Mutating an antibody Fv against a bacterial carrier domain

The most distinctive residue of this site was the serine of an Asp-Ser-Ile motif, which in carrier domains typically bears the phosphopantetheine arm. The target was a bacterial carrier domain-containing protein, and the binder was an antibody Fv. The structures were computed rather than measured, so every effect on binding below is a prediction too.

Target sequence: MQRAEIQRQILAILEDLFEFENPGLNDNLRDDHGFDSIDAIELLGEIEKILGFSLTRAEKEKAMTIRTINDILDYIEVVASEHNQ

Starting Fv: VH: EVQLVESGGGLVQPGGSLRLSCAASGFTLSNYYMNWVRQAPGKGLEWVGEIQTKYKGGTTHYAESVKGRFTISRDDSKNSLYLQMNSLKTEDTAVYYCARVNSDDSDDLFGAMILDPWGQGTTVTVSS VL: DIVMTQTPLSLSVTPGQPASISCKSSQSINFDFVDLFLNWVLQKPGQSPQRLIYEGSNRASGVPDRFSGSGSGTDFTLKISRVEAEDVGVYYCMQLYYPTTFGQGTKLEIK

Predicted complex (target, then binder):
């Protein structure tokens, strides 16, 4: 899946489900949009839908470093790559 | 200093109404989930409801025991939280606390959720 | 709703002895590797509740190291390695996932 398509889907999710206003790729999820731990759990569920598979514990642990919308895109690319190995 | 102070408690008859206030200092109240928690005499703690951050449109949720009778609101210009209590029953007799949902010092996406601080409480007595 | 069940509901302890309080949730409240929502609070006589343990095992600032929390998923324990007179009060476990719920409380007394 191309990064541009991942970006389109993630921005749509953030705007529609999490009610983000004018999300920028370098916005901090918590500081700029009030994202909390419940939102983070829901986001991982939406990421599983994009990827078409369930995340392992190790893959979920890597999500702890996500801070920005770009970090979400980077996360998805890394997990998709590692899953094919 | 981060602080919460409740006020507005008192004696009211069944079927009456009362409005509680919770004044916040040392932080911007609308940036946090805020909770109302109550404690009936000699009983444990019971969640009453929450109001979510301004980033979530100030959405409110309530315990089933108070839904439709109690309304949580806030006034950002006064940095204050309110609990409007209508159709009061004797079982609503309790000390009412406001409490802030805070996070730990981590900037992790999955930060811990903590109730801190708590106010000192205000007493509501519903009696004939 | 997630039901939090504490045992025992009352505990009488000789000063200097250990104490242990169990809390069980009706469903798992962890996110695989962390218990983001599990808290312990203490209500001392005549006071409002105060934070004690968060994330199941982390001591809040100012909490003595004789307090420890452990467990995960549905089974959690608060331990006091050596009870002191200042530890008297009611201990509640609670979870902050919607809707917030509390255990029944455990009253700790000195005998």
């Amino acid at each position: 899946m191309q990064r541009a398509e991942i970006q389109r889907q993630i921005l749509a999710i953030l705007e529609d489900l999490f009610e983000f206003e004018n999300p920028g790729l370098n916005d901090n999820l918590r500081d700029d949009h009030g994202f909390d731990s419940i939102d983070a759990i829901e986001l991982l569920g939406e990421i599983e839908k994009i990827l078409g598979f369930s995340l392992t514990r190790a893959e979920k642990e890597k999500a702890m470093t996500i801070r920005t919308i770009n970090d979400i895109l980077d996360y998805i690319e890394v997990v998709a790559s590692e899953h094919n190995q | 200093e981060v602080q919460l102070v409740e006020s507005g408690g008192g004696l009211v008859q069944p079927g009456g109404s009362l409005r509680l206030s919770c004044a916040a200092s040392g932080f911007t109240l609308s940036n946090y989930y805020m909770n109302w928690v109550r404690q009936a005499p000699g009983k444990g703690l019971e969640w009453v409801g929450e109001i979510q951050t301004k980033y979530k449109g100030g959405t409110t949720h309530y315990a089933e025991s108070v839904k439709g009778r109690f309304t949580i609101s806030r006034d950002d210009s006064k940095n204050s939280l309110y609990l409007q209590m209508n159709s009061l029953k004797t079982e609503d007799t309790a000390v009412y606390y406001c409490a802030r949902v805070n996070s730990d010092d981590s900037d992790d996406l999955f930060g811990a959720m903590i109730l801190d601080p708590w106010g000192q409480g205000t007493t509501v007595t519903v009696s004939s | 709703d997630i039901v939090m069940t504490q045992t025992p509901l009352s505990l009488s302890v000789t000063p200097g002895q250990p104490a242990s309080i169990s809390c069980k949730s009706s469903q798992s409240i962890n996110f695989d590797f962390v218990d983001l929502f599990l808290n312990w609070v203490l209500q001392k006589p005549g006071q409002s509740p105060q934070r004690l343990i968060y994330e199941g095992s982390n001591r809040a600032s100012g909490v003595p190291d004789r307090f420890s929390g452990s467990g995960s998923g549905t089974d959690f324990t608060l331990k006091i390695s050596r009870v002191e007179a200042e530890d008297v009060g009611v201990y509640y476990c609670m979870q902050l996932y919607y809707p917030t719920t509390f255990g029944q409380g455990t009253k700790l007394e000195i005998k």

HC and LC mark the binder's heavy and light chains, and residues with neither label belong to the target. Numbering runs sequentially along each chain, not by an antibody scheme.

At the start, CDR-H3 lay against a hydrophobic patch including Phe35, Ala40, Leu44 and Ile66. CDR-H1 and CDR-H2 met the acidic stretch around Asp36, while LC aromatics covered Ile38 and Ile41. Each candidate was made from and compared with the best design so far, called the reference.

1. The first candidate changed LC tyrosine 97 to isoleucine in CDR-L3, removing a ring that rested on Ile38. This was expected to reduce affinity and was dropped. The complex could not be modeled reliably, so it was only an inference that a branched chain covered Ile38 less well than a ring.

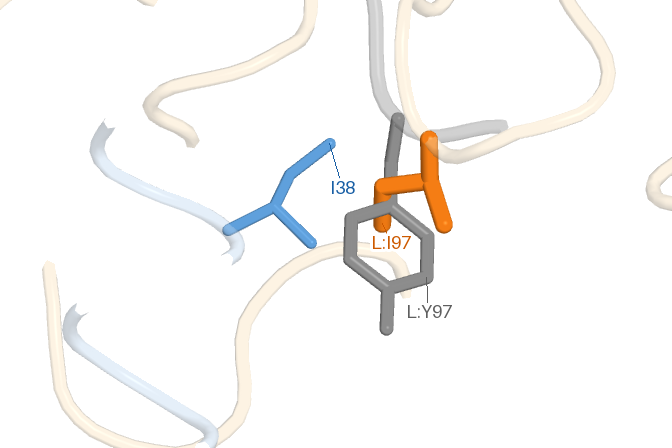
LC tyrosine 97 to isoleucine, with the old side chain gray, the new one orange and target Ile38 blue. Here and below, any dashes link polar atoms that lie close in one sampled model; the discussion ignores those that don't recur across predictions.

2. Four mutations came together: HC phenylalanine 110 to serine, HC glycine 111 to asparagine, LC phenylalanine 31 to methionine and LC phenylalanine 37 to tyrosine. In CDR-H3, HC Phe110 had contacted Ala40, Ile41, Leu44, Ala63 and Met64, and the HC Gly111 backbone had hydrogen-bonded to Ser37. In CDR-L1, both rings had touched Ile41, with LC Phe37 also reaching Ser37 and Ile38. The set was expected to reduce affinity greatly and was discarded. No dependable pose emerged. Losing the broadly packed HC ring was a plausible cause, though not isolated.

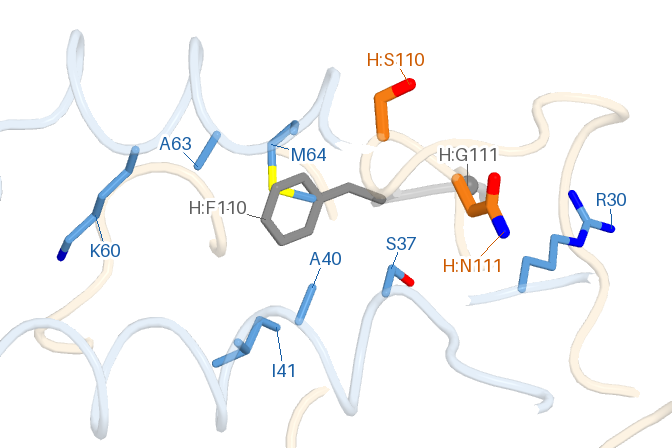
HC phenylalanine 110 to serine and glycine 111 to asparagine, near Ser37, Ala40, Ile41 and Met64.

3. HC tyrosine 55 to arginine, in CDR-H2, was paired with LC phenylalanine 31 to glutamate. The tyrosine had lain against His33 and Gly34, the phenylalanine against Ile41. Predicted affinity hardly moved, and the reference stayed. HC Arg55 formed a salt bridge with Asp39 and bonded to the backbones of Phe18, His33 and Gly34, while LC Glu31 only grazed Arg57. HC Tyr33 lost its hydrogen bond to Asp36, perhaps offsetting the gains.

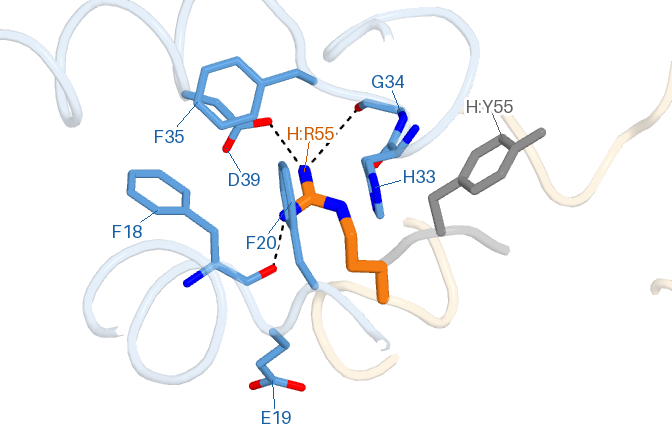
HC tyrosine 55 to arginine, near Phe18, His33, Gly34 and Asp39.

4. LC phenylalanine 31 to aspartate replaced that ring on Ile41 by itself. Affinity was expected to stay about level, so the phenylalanine remained. The aspartate made no lasting contact, but LC Phe33 picked up Ile41 and may have compensated.

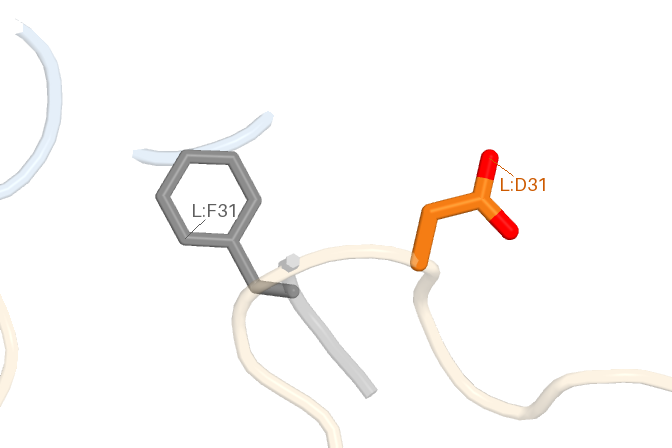
LC phenylalanine 31 to aspartate, with the old binder overlaid on the new pose and no target residue near enough to draw.

5. HC phenylalanine 110 to threonine altered only the ring spanning Ala40, Ile41, Leu44, Ala63 and Met64. The mutation was expected to reduce affinity and was not kept. Modeling gave no trustworthy pose, but a small polar side chain probably could not cover so wide a nonpolar surface.

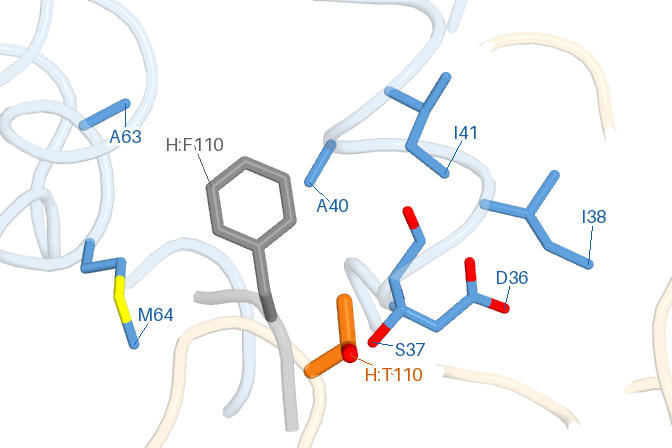
HC phenylalanine 110 to threonine, overlaid on the earlier pose near Ala40, Ile41, Ala63 and Met64.

6. HC tyrosine 55 to leucine exchanged the ring on His33 and Gly34 for an aliphatic chain. Expected to enhance affinity, this candidate became the reference. The leucine kept both contacts and added Asp32. HC Lys56 gained Gly34 but lost its salt bridge to Asp36, and HC Leu109 reached Met64. Compact leucine may have fitted this turn better than tyrosine or arginine.

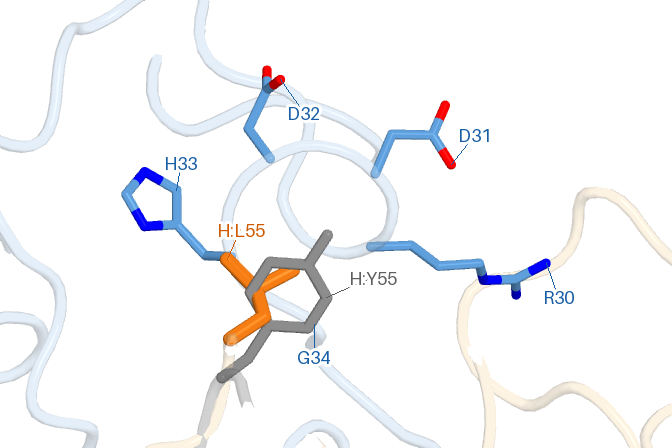
HC tyrosine 55 to leucine, near Asp32, His33 and Gly34.

7. LC tyrosine 98 to arginine changed a CDR-L3 residue that had only brushed Ile38. It was expected to enhance affinity and was carried forward. The arginine packed against Ile38, although LC Phe31 let go of Ile41. Closer packing and a positive charge beside an acidic surface could both have helped.

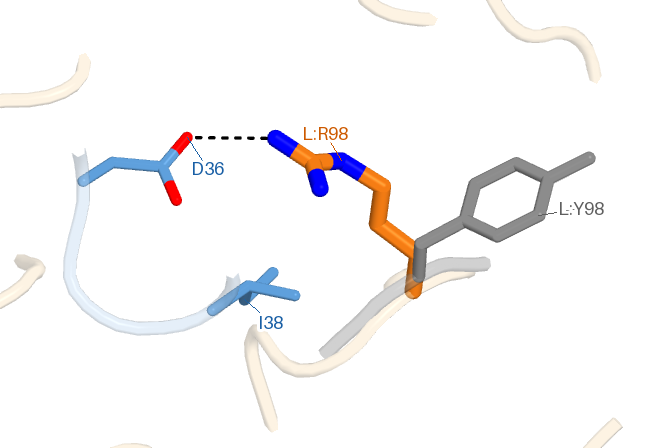
LC tyrosine 98 to arginine, near Asp36 and Ile38.

8. HC glutamine 52 to arginine came with LC arginine 98 to lysine. The glutamine, in CDR-H2, had skimmed Asp36, and LC Arg98 had leaned on Ile38. No clear change in affinity was predicted, and neither mutation was retained. Neither new side chain held a steady contact, while CDR-L1 gained packing on Glu61 and Met64. Lysine preserved the charge at LC 98, which may have mattered more than touching Ile38.

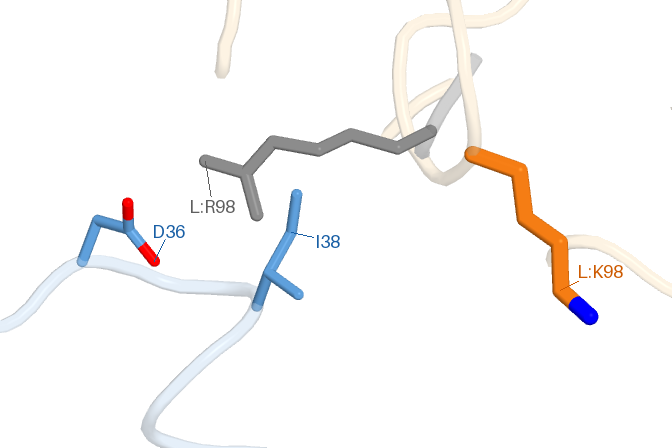
LC arginine 98 to lysine, near Asp36 and Ile38.

9. HC glycine 111 to methionine added a side chain where only the backbone had bonded to Ser37. Expected affinity was much the same, leaving the reference in place. The methionine kept that bond and reached Arg30, suggesting room for bulk without an automatic reward for filling it.

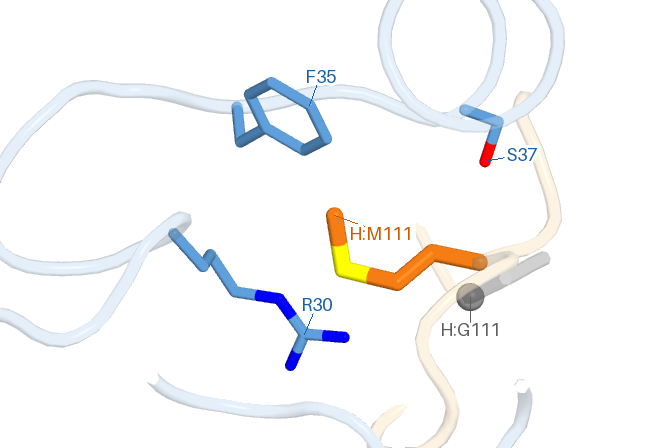
HC glycine 111 to methionine, near Arg30, Phe35 and Ser37.

10. HC leucine 109 to isoleucine was combined with HC glycine 111 to tyrosine. The leucine had touched Phe35, Ala40 and Ile66 and shared a backbone hydrogen bond with Met64, while the glycine had bonded to Ser37. The pair was expected to enhance affinity greatly and gave the new reference. HC Ile109 added Leu29 and Arg30, and its backbone now bonded to Ser37. HC Tyr111 kept its own Ser37 bond and lay against Arg30 and Asp36. Fuller packing around the serine probably helped, but neither mutation could be credited alone.

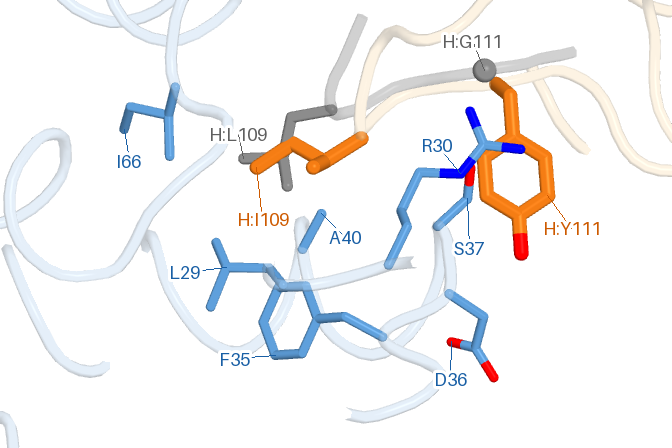
HC leucine 109 to isoleucine and glycine 111 to tyrosine, near Leu29, Arg30, Phe35, Asp36 and Ser37.

11. This candidate changed HC serine 103 to histidine, HC phenylalanine 110 to tryptophan, HC tyrosine 111 to leucine and LC aspartate 32 to threonine. The CDR-H3 serine had grazed Arg30, the phenylalanine had covered the hydrophobic patch, and the tyrosine had met Arg30, Asp36 and Ser37. The CDR-L1 aspartate had formed salt bridges with Arg57 and Lys60. Together the mutations were expected to reduce affinity sharply, and none was kept. HC His103 bonded to Arg30 and HC Trp110 still covered the patch, but HC Leu111 missed Asp36 and LC Thr32 lost both bridges. Those losses were plausible causes, though tryptophan's bulk could not be excluded.

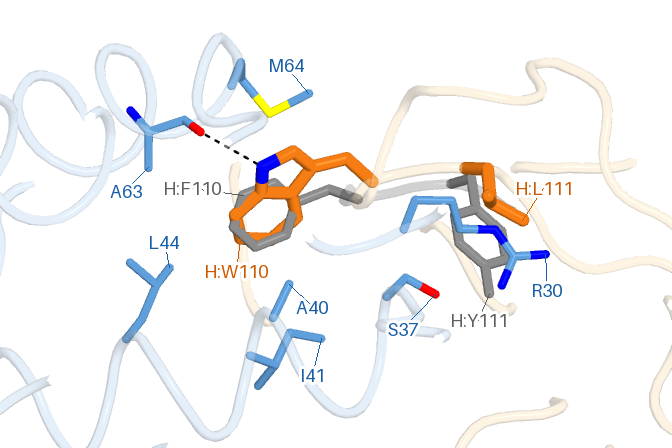
HC phenylalanine 110 to tryptophan and tyrosine 111 to leucine, near Arg30, Ser37, Leu44 and Ala63.

12. HC lysine 56 to leucine replaced a CDR-H2 residue that touched Gly34 and paired with Asp39. A large reduction in affinity was expected, so lysine stayed. Leucine preserved the Gly34 contact but not the salt bridge, and HC Asp107 also lost its bonds to Arg67. The positive charge opposite Asp39 appeared to be what counted.

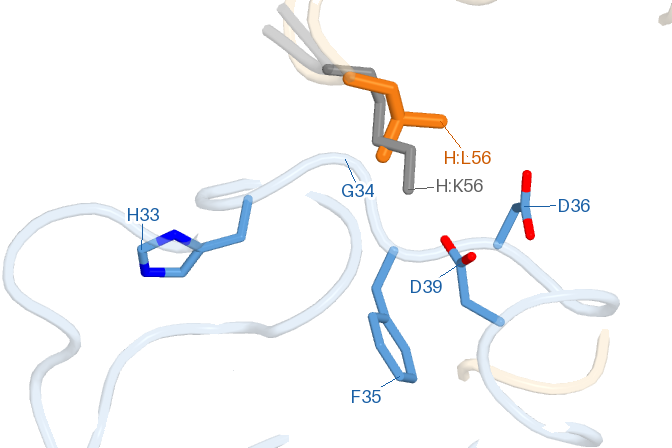
HC lysine 56 to leucine, near Gly34, Asp36 and Asp39.

13. Next came HC lysine 56 to histidine, HC aspartate 108 to glutamine, HC isoleucine 109 to leucine and LC phenylalanine 33 to tryptophan. The lysine had paired with Asp39, the aspartate had met Arg30 and Met64, and the isoleucine had sat among Leu29, Arg30, Phe35, Ala40 and Ile66. The CDR-L1 ring had touched Ile41, Leu44, Lys60 and Met64. The combination was expected to reduce affinity greatly and was set aside. HC His56 made a hydrogen bond to Asp39 in place of the salt bridge, HC Gln108 lost Met64, HC Leu109 lost Arg30 and Ser37, and LC Trp33 shifted toward Arg57 and Glu61. Histidine is mostly neutral, so lost charge again fitted as one possible cause.

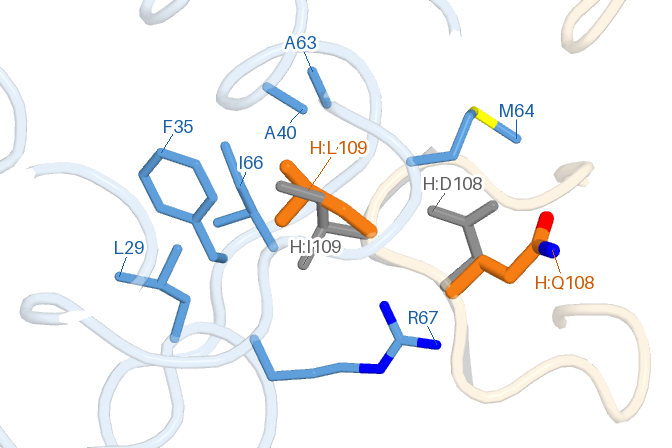
HC isoleucine 109 to leucine and aspartate 108 to glutamine, near Leu29, Phe35, Met64 and Ile66.

14. HC isoleucine 109 to tyrosine accompanied LC phenylalanine 33 to tryptophan. The isoleucine had occupied the Leu29 and Phe35 end of the patch, the phenylalanine the Ile41 and Leu44 end. This was expected to reduce affinity, and the reference held. HC Tyr109 reached Leu44, Ala63 and Met64 but gave up Leu29, Arg30 and Ser37, while LC Trp33 left Ile41 and Leu44. Either larger ring may have displaced useful packing.

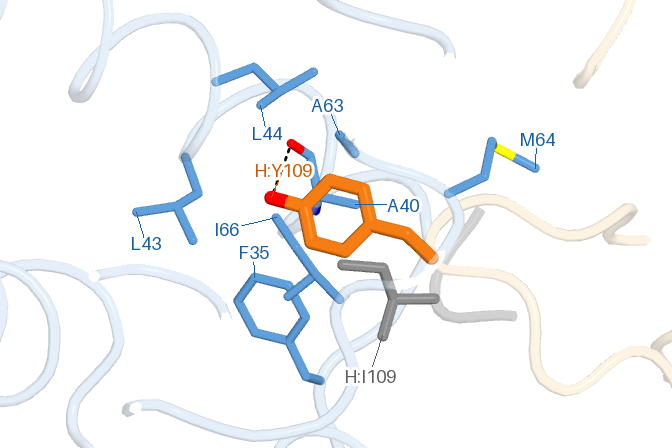
HC isoleucine 109 to tyrosine, near Phe35, Ala40, Leu44 and Met64.

15. HC aspartate 108 to glycine joined three CDR-L1 mutations: LC asparagine 30 to glutamine, LC phenylalanine 33 to leucine and LC valine 34 to leucine. The aspartate had touched Met64 and bonded through its backbone to Arg30, the ring had contacted Ile41, Leu44, Lys60 and Met64, and the other two had lacked steady partners. The set was expected to enhance affinity, and all four entered the reference. HC Gly108 kept the Arg30 bond, HC Ile109 gained a backbone bond with Ile66, and LC Phe31 reached Gly45. LC Leu33 held only Ile41, LC Gln30 made glancing contacts, and LC Leu34 stayed clear. Glycine's flexibility may have let CDR-H3 settle, but the contacts did not single out a cause.

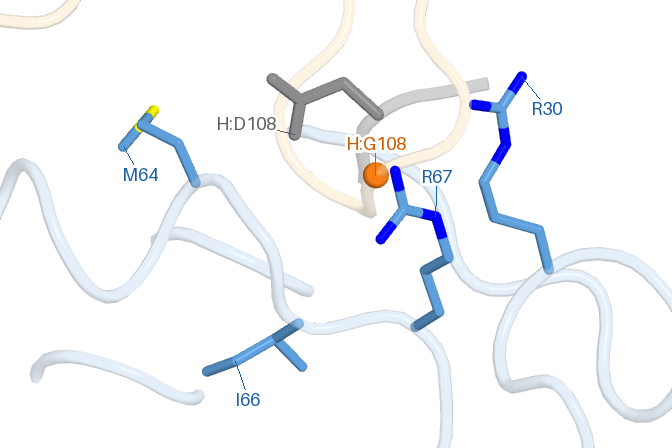
HC aspartate 108 to glycine, near Arg30, Met64, Ile66 and Arg67.

16. LC tyrosine 97 to glycine removed the side chain resting on Ile38. Reduced affinity was expected, so the tyrosine was retained. Glycine scarcely reached Ile38, and new contacts from LC Ile29 to Ile41 and LC Arg98 to Asp36 apparently did not compensate. As with isoleucine, the missing ring was the likely reason.

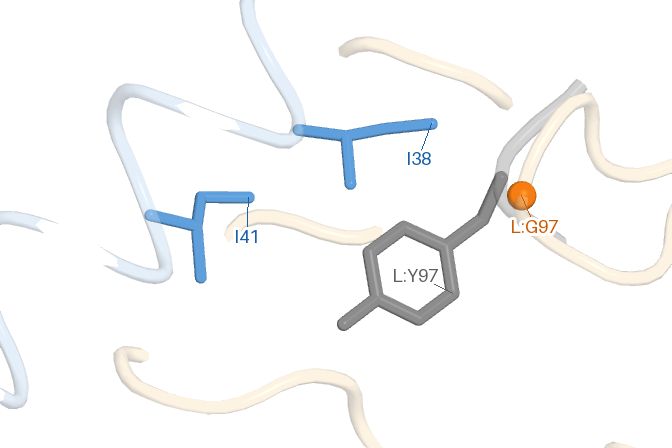
LC tyrosine 97 to glycine, near Ile38 and Ile41.

17. This candidate combined HC glutamine 52 to lysine, HC aspartate 107 to proline, HC glycine 108 to serine and LC glutamine 30 to asparagine. The aspartate had rested on Arg67, the glycine had bonded to Arg30, and both glutamines had only skimmed the target. Affinity was expected to remain similar, and the reference stood. HC Pro107 added a backbone bond to Arg67 and HC Ser108 bonded to the Met64 backbone, while the other two stayed peripheral. HC Ile109 lost its Ile66 bond and HC Leu55 lost Asp32, so the changes may have canceled out.

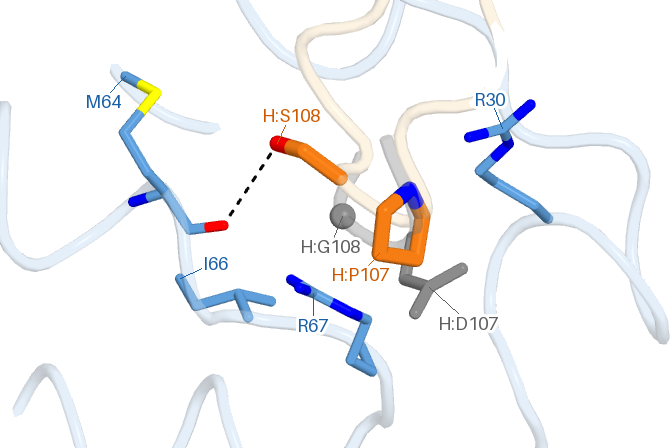
HC glycine 108 to serine and aspartate 107 to proline, near Arg30, Met64, Ile66 and Arg67.

Candidate 15 was the best overall and was expected to enhance affinity greatly over the start. It carried HC Leu55, Gly108, Ile109 and Tyr111, plus LC Gln30, Leu33, Leu34 and Arg98.

Final Fv: VH: EVQLVESGGGLVQPGGSLRLSCAASGFTLSNYYMNWVRQAPGKGLEWVGEIQTKLKGGTTHYAESVKGRFTISRDDSKNSLYLQMNSLKTEDTAVYYCARVNSDDSDGIFYAMILDPWGQGTTVTVSS VL: DIVMTQTPLSLSVTPGQPASISCKSSQSIQFDLLDLFLNWVLQKPGQSPQRLIYEGSNRASGVPDRFSGSGSGTDFTLKISRVEAEDVGVYYCMQLYRPTTFGQGTKLEIK

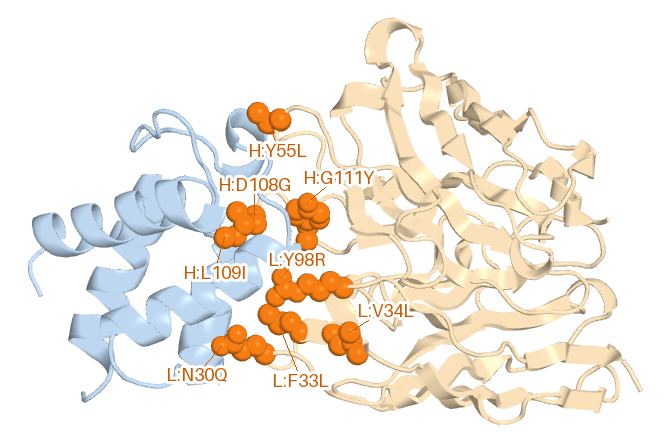
The final complex, with the target pale blue, the binder pale orange and side chains that differ from the start as orange spheres.

Against this target, the predictions favored a hydrophobic CDR-H3 whose backbone bonded to Ser37 and Arg30. HC Phe110 covered the central patch, flanked by branched HC Ile109 and aromatic HC Tyr111, which succeeded as a pair. Around that core, they favored a compact aliphatic residue at HC 55, a positive charge at HC 56 facing Asp39, a ring at LC 97 over Ile38, and a basic residue at LC 98, where arginine ultimately paired with Glu42.

The clearest things to avoid were a small polar residue at HC 110, an uncharged one at HC 56 and loss of the ring at LC 97. Tryptophan at HC 110 or LC 33, tyrosine at HC 109 and removal of the LC Asp32 charge were also disfavored, though only in combinations. Extra hydrogen bonds did little for predicted affinity when existing packing or salt bridges were lost along the way.